# Shaping a minibinder against an HscB homolog

The target, a co-chaperone protein HscB homolog from Zooshikella: MLELKQNYFELFTLAPSFNVDKAKLAEKYRALQRSFHPDNFAAESQQQQRLAVQCTAHINQAYQALRSDLLRAEYLLKLQGVDPQLDRTTVFDSEFLMEQMALREALEEVRSAVDTEVALQELQTTVDERLKDLFKAFSNLWDQKDPVALAQAVVVVQKLHFFSKLQQQVTELEAELLDDF

The starting design, a 74-residue minibinder: GSRLEKARRRVLDILELMAWDDEEFERMKKLVEDHRYLLEEFARIEDPEEQEQAAIELIQIILKELKEEKEEER

Predicted complex (target, then binder):
């Protein structure tokens, strides 16, 4: 039976790292799901069947946390005792907030642009490039392992969270515009 | 929309992207209403750069207050 004290990397028998072989992670996930599938417990007691469901839910939660680059970065920080949700001092930076306001305004202006597809593509490219640069920065900072680099990695995750949500809003706008005639 | 409602929307759009989850965003919305006088002040600002700076300052106040609330929960 799964130990609730195991971290998600231990659950999948993976070393804790930001860079994860996602094919290997998916393989480990499928193996665990097969082991704890409710069908394997149909002849067991109700207690055992409930435990199998709980294990399946836990395995799913761990998989979702590790398959996402953003959630995995957040989780690594939490394993170090740092919650990026609580220590958001760098988002007080006026320069960052000015950038965010400009990007949010660009999103609002897409619908009224002369060529909405071009405006949307330019915004998508800008957001995607910022995310790529931030994920690279997190990886470099995480590999340094010192307290200053860790503090900087927290800031990077906070920015990643913002740009990831903005990327989702851009994708949602794209879907909305494709549904309109 | 009124200038006040447009100013409120501008601030809330940024806070929504900064919120970790829906519960946090709902708390942020309540904190913005606690500072309605600041919303009214920056909504009256004609110069776009001054208005932007006022919005940034309000956002920073909200984030600081939210951080202080979370530290108390620890």
């Amino acid at each position: 039976m799964l130990e609730l004290k195991q971290n998600y990397f231990e659950l999948f028998t993976l070393a804790p790292s930001f860079n994860v072989d996602k094919a290997k992670l998916a393989e480990k996930y499928r193996a665990l799901q097969r082991s704890f599938h409710p069908d394997n417990f149909a002849a067991e007691s109700q207690q055992q069947q409930r435990l199998a469901v709980q294990c399946t839910a836990h395995i799913n939660q761990a998989y979702q946390a590790l398959r996402s680059d953003l959630l995995r970065a957040e989780y690594l920080l939490k394993l170090q005792g740092v919650d990026p949700q609580l220590d958001r001092t760098t988002v007080f930076d006026s320069e960052f907030l000015m950038e965010q306001m400009a990007l949010r305004e660009a999103l609002e202006e897409v619908r009224s642009a002369v060529d909405t597809e071009v405006a949307l593509q330019e915004l998508q490219t800008t957001v995607d490039e910022r995310l790529k640069d931030l994920f690279k920065a997190f990886s470099n900072l995480w590999d340094q392992k010192d307290p200053v680099a860790l503090a900087q990695a927290v800031v990077v995750v906070q920015k990643l969270h913002f740009f990831s949500k903005l990327q989702q809003q851009v994708t949602e706008l794209e879907a909305e515009l494709l549904d309109d005639f | 929309g009124s200038r006040l409602e447009k100013a409120r929307r501008r601030v809330l759009d940024i806070l929504e992207l900064m919120a970790w989850d829906d519960e946090e965003f709902e708390r942020m919305k309540k904190l913005v209403e606690d500072h309605r006088y600041l919303l009214e002040e920056f909504a009256r600002i004609e110069d776009p750069e001054e208005q932007e700076q006022a919005a940034i300052e309000l956002i920073q106040i909200i984030l600081k207050e939210l951080k202080e609330e979370k530290e108390e929960e620890r």

The site combines a greasy helical surface around target L97, M101 and F162, a loop carrying target R88, and charged edges. The binder meets it mainly with its first and fourth helices and a short loop. All structures here are computed, and every verdict on binding comes from a prediction of the interface, not a measurement.

## The two contact helices

Binder L17 rests against target F162, K165, L166 and Q169, while binder E24 forms a salt bridge with target R88. Does L17T/E24D improve or worsen binding? It is predicted to worsen it greatly, so the starting design stays. D24 keeps the bridge, but T17 only grazes the target. Lost hydrophobic contact is the likely cause, though the mutations are not separated.

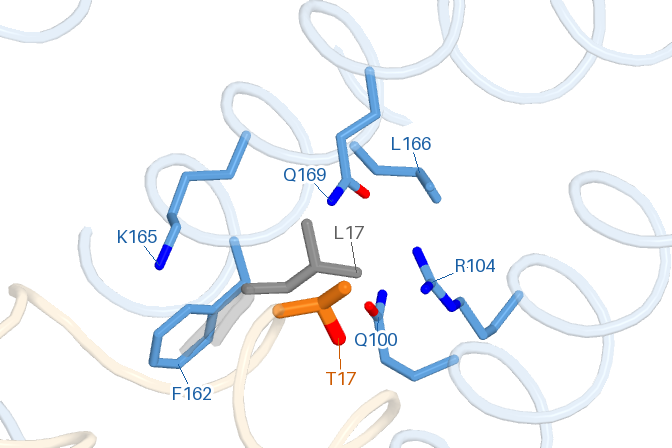
L17T near target F162, K165, L166 and Q169, with the old side chain gray, the new one orange and target residues blue. These views use one predicted model apiece and draw its polar contacts as dashes; only those that persist from model to model count as bonds in the text.

Binder Q53 just brushes target S94. Is binding impaired by Q53R? No, predicted binding is about the same, and the mutation is not kept. R53 finds no lasting partner, so little seems gained or lost.

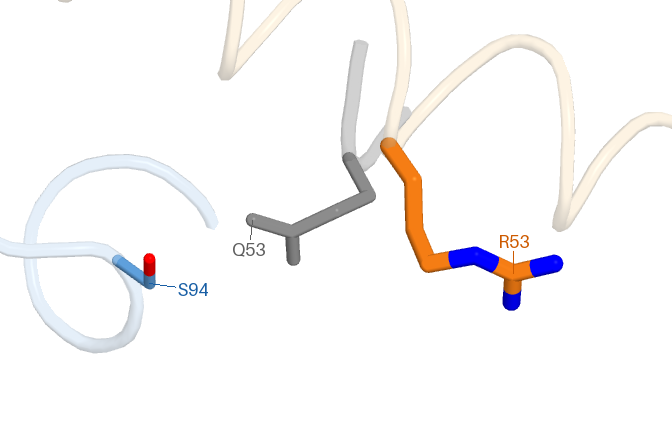
Q53R beside target S94.

Binder L63 leans on target F92, while binder R74 has no stable contact. Does L63Y/R74Y make the binder less effective? Yes, in the prediction. Y63 reaches target R88 as well as F92, and Y74 stays unengaged, but binder D13 and I14 lose their packing against target R104. The bulkier ring may shift the binder, though either mutation could be responsible.

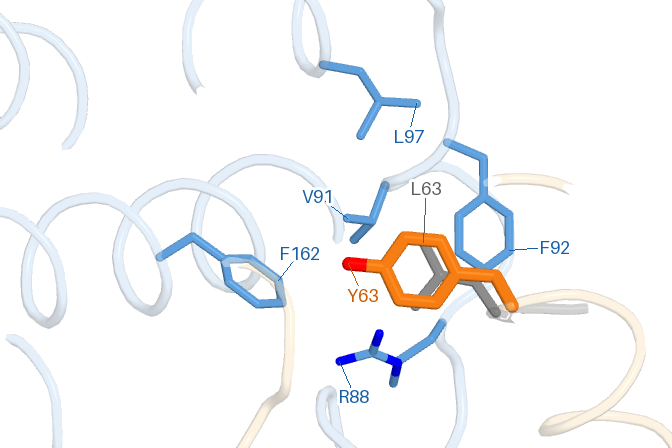
L63Y with target R88, F92 and L97.

## The binder's loop and the central methionines

Binder W20 lies among target E74, P84, Q85, R88, Q158 and H161. What does W20F do to complex formation? It is predicted to disfavour it. F20 retains only target Q85, R88 and H161, suggesting that the smaller ring cannot span this pocket.

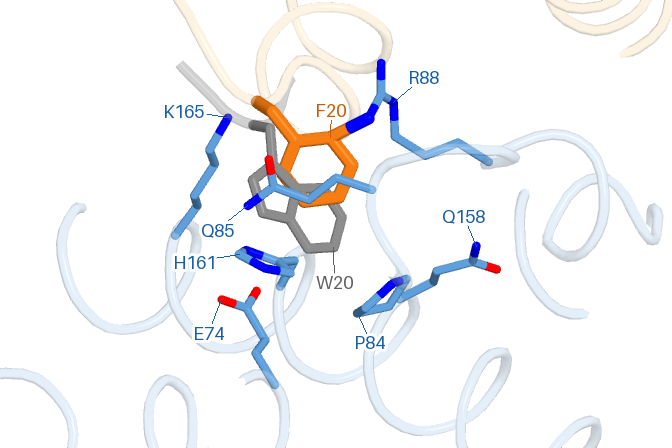
W20F among target E74, P84, Q85, R88, Q158 and H161.

Binder I14 touches target Q100, M101 and R104, and binder E52 lies across target M98 and M101. With I14V/E52R, is binding increased, decreased or unchanged? The prediction is increased, making this the best design so far. V14 keeps target M101, while R52 keeps both methionines and adds a salt bridge to target E105. Binder Q60 also gains a hydrogen bond to target S94. Replacing an acid with a base near a target glutamate plausibly helps, but V14 may contribute too.

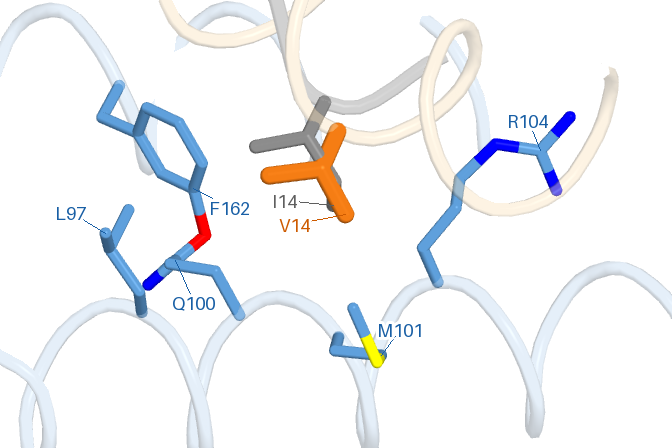
I14V near target Q100, M101 and R104.

In this new background, binder W20 contacts target P84, Q85, R88 and H161. Does W20F now improve or worsen binding? Predicted binding is much worse. F20 lets go of target H161, and contacts elsewhere disappear, including binder K67's salt bridge to target D87. Tryptophan's broad ring may steady the whole arrangement.

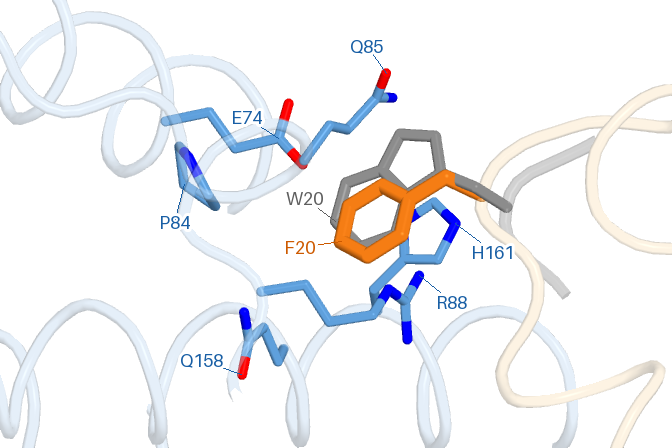
W20F in the I14V/E52R background, with target P84, Q85, R88 and H161.

Binder W20 occupies that same pocket, and binder R52 joins the target's methionines and E105. Is binding impaired by W20N/R52Y? Yes, severely, according to the prediction. The variant cannot be placed reliably, so its contacts are unknown. Removing both a large ring and a favourable charge could explain this, but their shares are uncertain.

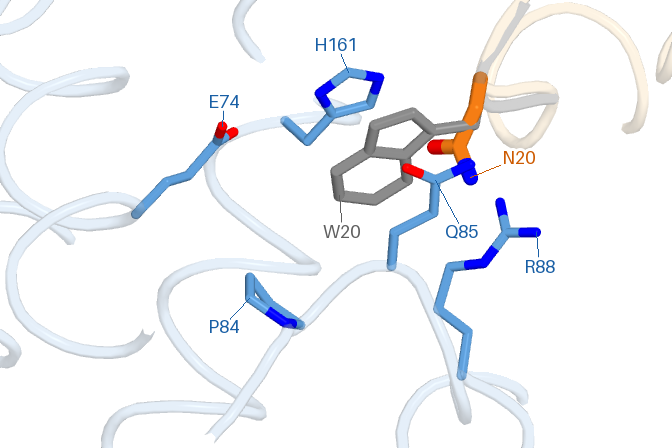
W20N, with the variant laid onto the earlier design's pose, near target P84, Q85, R88 and H161.

## Charged edges and the target's loop

Binder E24 pairs with target R88. Does E24R make the binder less effective? Yes, it is predicted to be far less effective. R24 hardly meets R88, and backbone hydrogen bonds from binder E16 to target K165 and binder M18 to target R88 vanish. Turning attraction into repulsion probably unsettles the neighbouring segment.

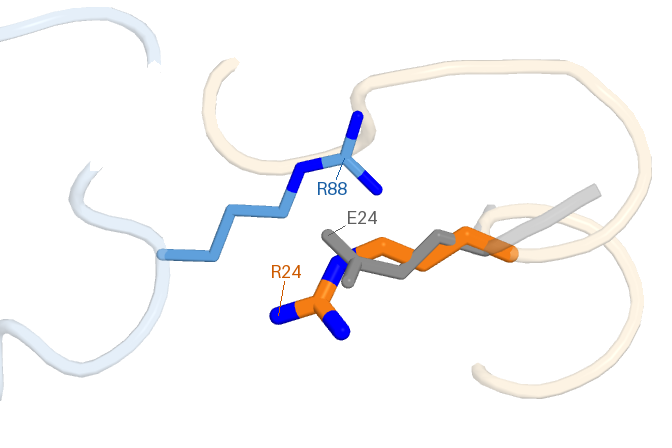
E24R beside target R88, with the old binder laid onto the new pose.

Binder D13 bridges to target R104 close to target E108, while binder R52 bridges to target E105. How does D13E/R52D affect complex formation? It is expected to be disfavoured. E13 still pairs with R104 but sits near both target glutamates. D52 touches the methionines but loses its bridge. Extra negative charge probably suits this acidic edge poorly, though neither mutation is isolated.

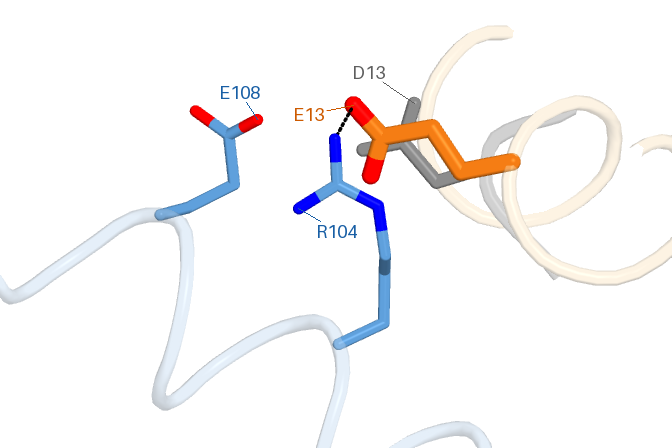
D13E near target R104 and E108.

Binder Q60 hydrogen-bonds to target S94 and the backbone of target F92, and touches target L97. Does Q60H leave binding increased, decreased or unchanged? Decreased, in the model. H60 keeps F92 and L97 but loses the bond to S94. A flexible amide seems better able than a rigid ring to serve both polar partners.

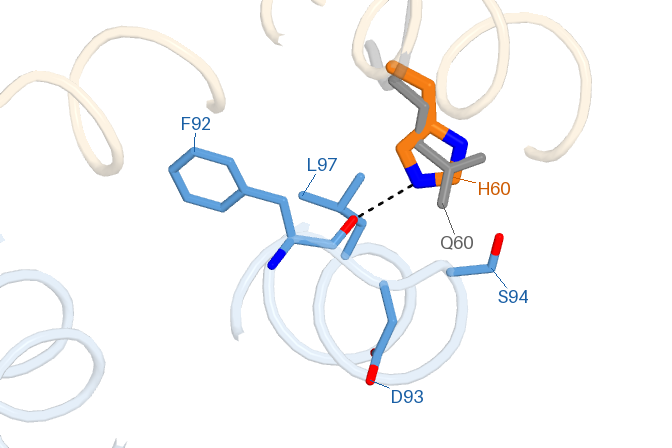
Q60H with target F92, S94 and L97.

## Around target F162 and K165

Binder M18 nestles against target F92, F96, L97 and F162, and its backbone bonds to target R88. Does M18A improve or worsen binding? It is predicted to improve it, and M18A joins I14V/E52R in the best design so far. A18 keeps only F162 and the backbone bond, and binder I59 loses its packing on target L97. The contacts do not explain the gain, although alanine's preference for helices or relief of crowding might.

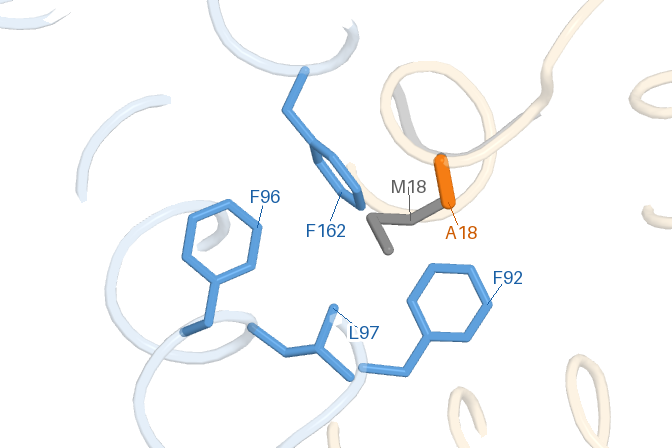
M18A among target F92, F96, L97 and F162.

Binder A19 bonds through its backbone to target K165, and binder I59 skims target L97 and M101. Is binding impaired by A19S/I59L? Yes, predicted binding falls. S19 adds hydrogen bonds with target H161 and K165, and L59 settles against target M101. These additions leave the loss unexplained, and neither mutation can be singled out.

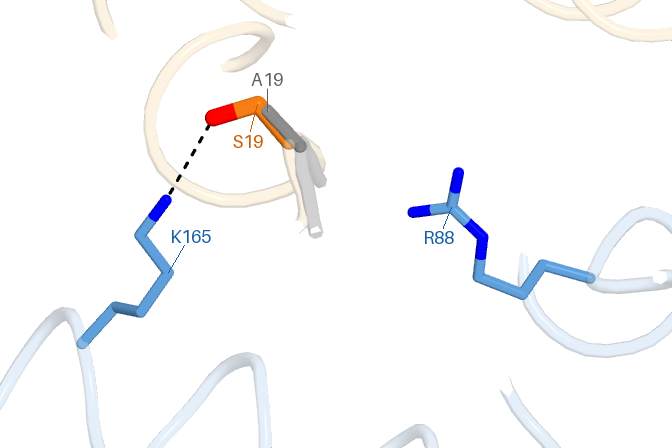
A19S with target R88 and K165.

Binder A18 touches target F162 and keeps its backbone bond to target R88. Does A18I make the binder less effective? Yes, by a large predicted margin. I18 adds target F92, but binder L17 loses target R104. Isoleucine branches next to the backbone and may fit this spot less easily than small alanine or flexible methionine.

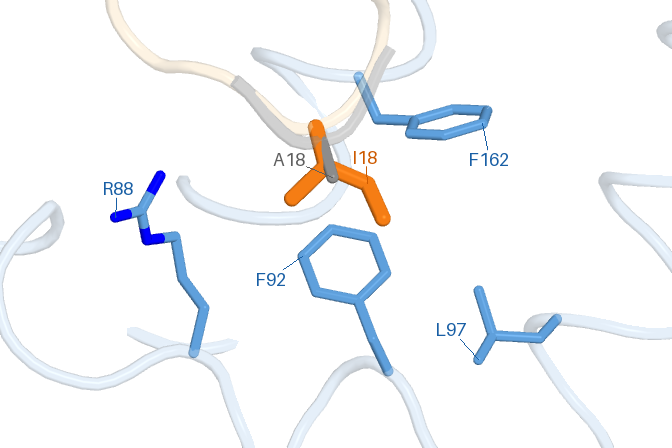
A18I with target R88, F92, L97 and F162.

## Along the binder's first helix

Binder R10 lies on target M101 and forms a salt bridge with target E105. What does R10Q do to complex formation? It is predicted to leave it roughly unaffected, and R10 stays. Q10 still touches M101 and hydrogen-bonds to E105, although binder Q60 and K67 lose some contacts. A long, neutral polar side chain apparently suffices here.

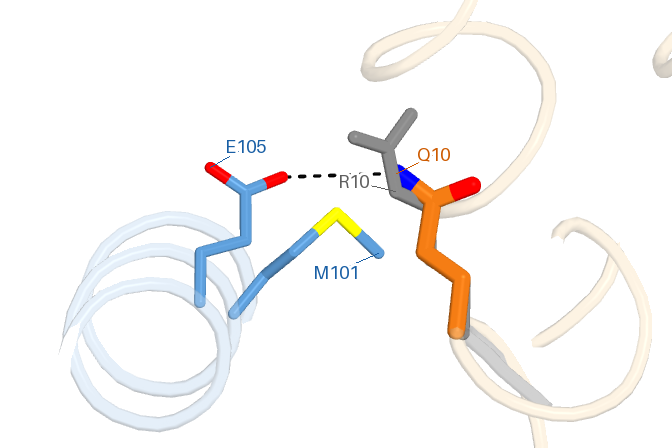
R10Q beside target M101 and E105.

Binder L17 sits among target R104, F162, K165 and L166. With L17I, is binding increased, decreased or unchanged? The computed result is a sharp decrease. I17 gains target Q100 but loses R104 and L166. Like threonine earlier, it branches near the backbone and misses L166, suggesting that leucine's shape matters as well as its greasiness.

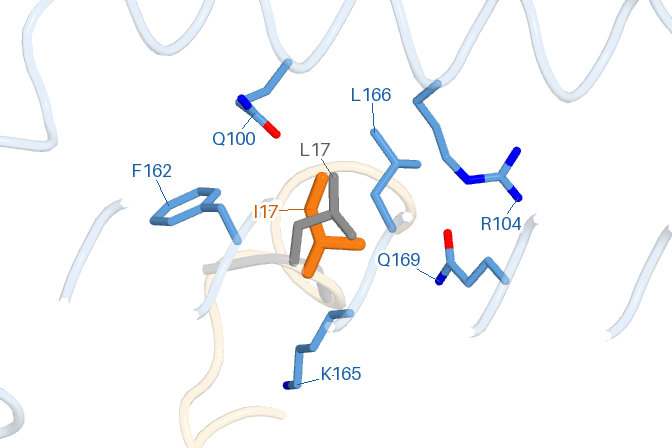
L17I among target Q100, R104, F162, K165 and L166.

Binder R10 engages target M101 and E105, and binder D13 pairs with target R104. Does R10D/D13E improve or worsen binding? It worsens predicted binding. D10 has no persistent contact, while E13 keeps its bridge and stays near target E108. A short acid probably cannot replace arginine beside target E105, but D13E is never tested alone and may share the blame.

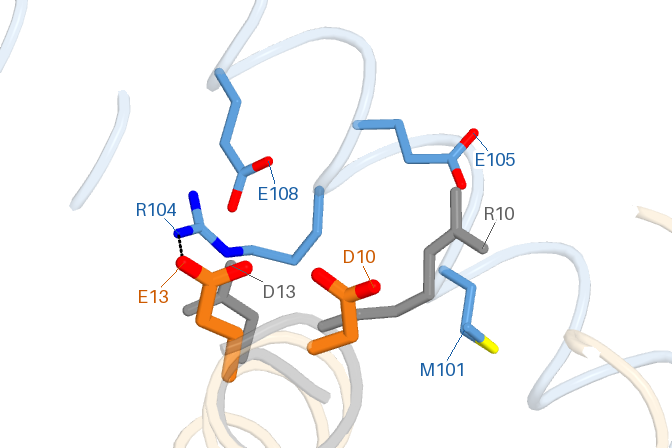
R10D/D13E near target M101, R104, E105 and E108.

## What the target asks of a binder

The best design overall carries I14V/M18A/E52R. Its modelled interface is confident, and it is predicted to bind far better than the start.

Its sequence: GSRLEKARRRVLDVLELAAWDDEEFERMKKLVEDHRYLLEEFARIEDPEEQRQAAIELIQIILKELKEEKEEER

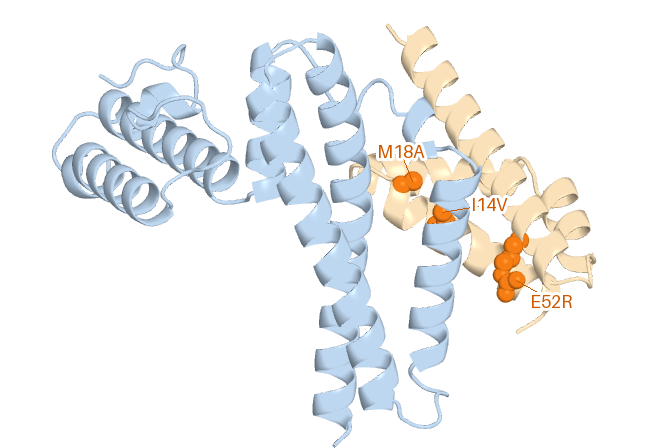
The final complex, with the target pale blue, the binder pale orange and side chains that differ from the start as orange spheres.

The predictions favour leucine at binder position 17 against target F162 and L166, tryptophan at 20 between the target's loop and H161, and alanine at 18. Binder V14, I56 and L63 cover the hydrophobic surface formed by target F92, L97 and M101, though their individual contributions are not established.

Around this core, they favour an acid at binder 24 for target R88, glutamine at 60 for target S94 and the F92 backbone, and a long polar side chain at 10. The best design also pairs binder D13 with target R104 and binder R52 with target E105, the latter introduced together with V14.

The predictions argue against branching near the backbone at binder 17 or 18, a smaller ring at 20, a positive charge facing target R88, and probably acids facing target E105. Extra contacts alone do not ensure better predicted binding.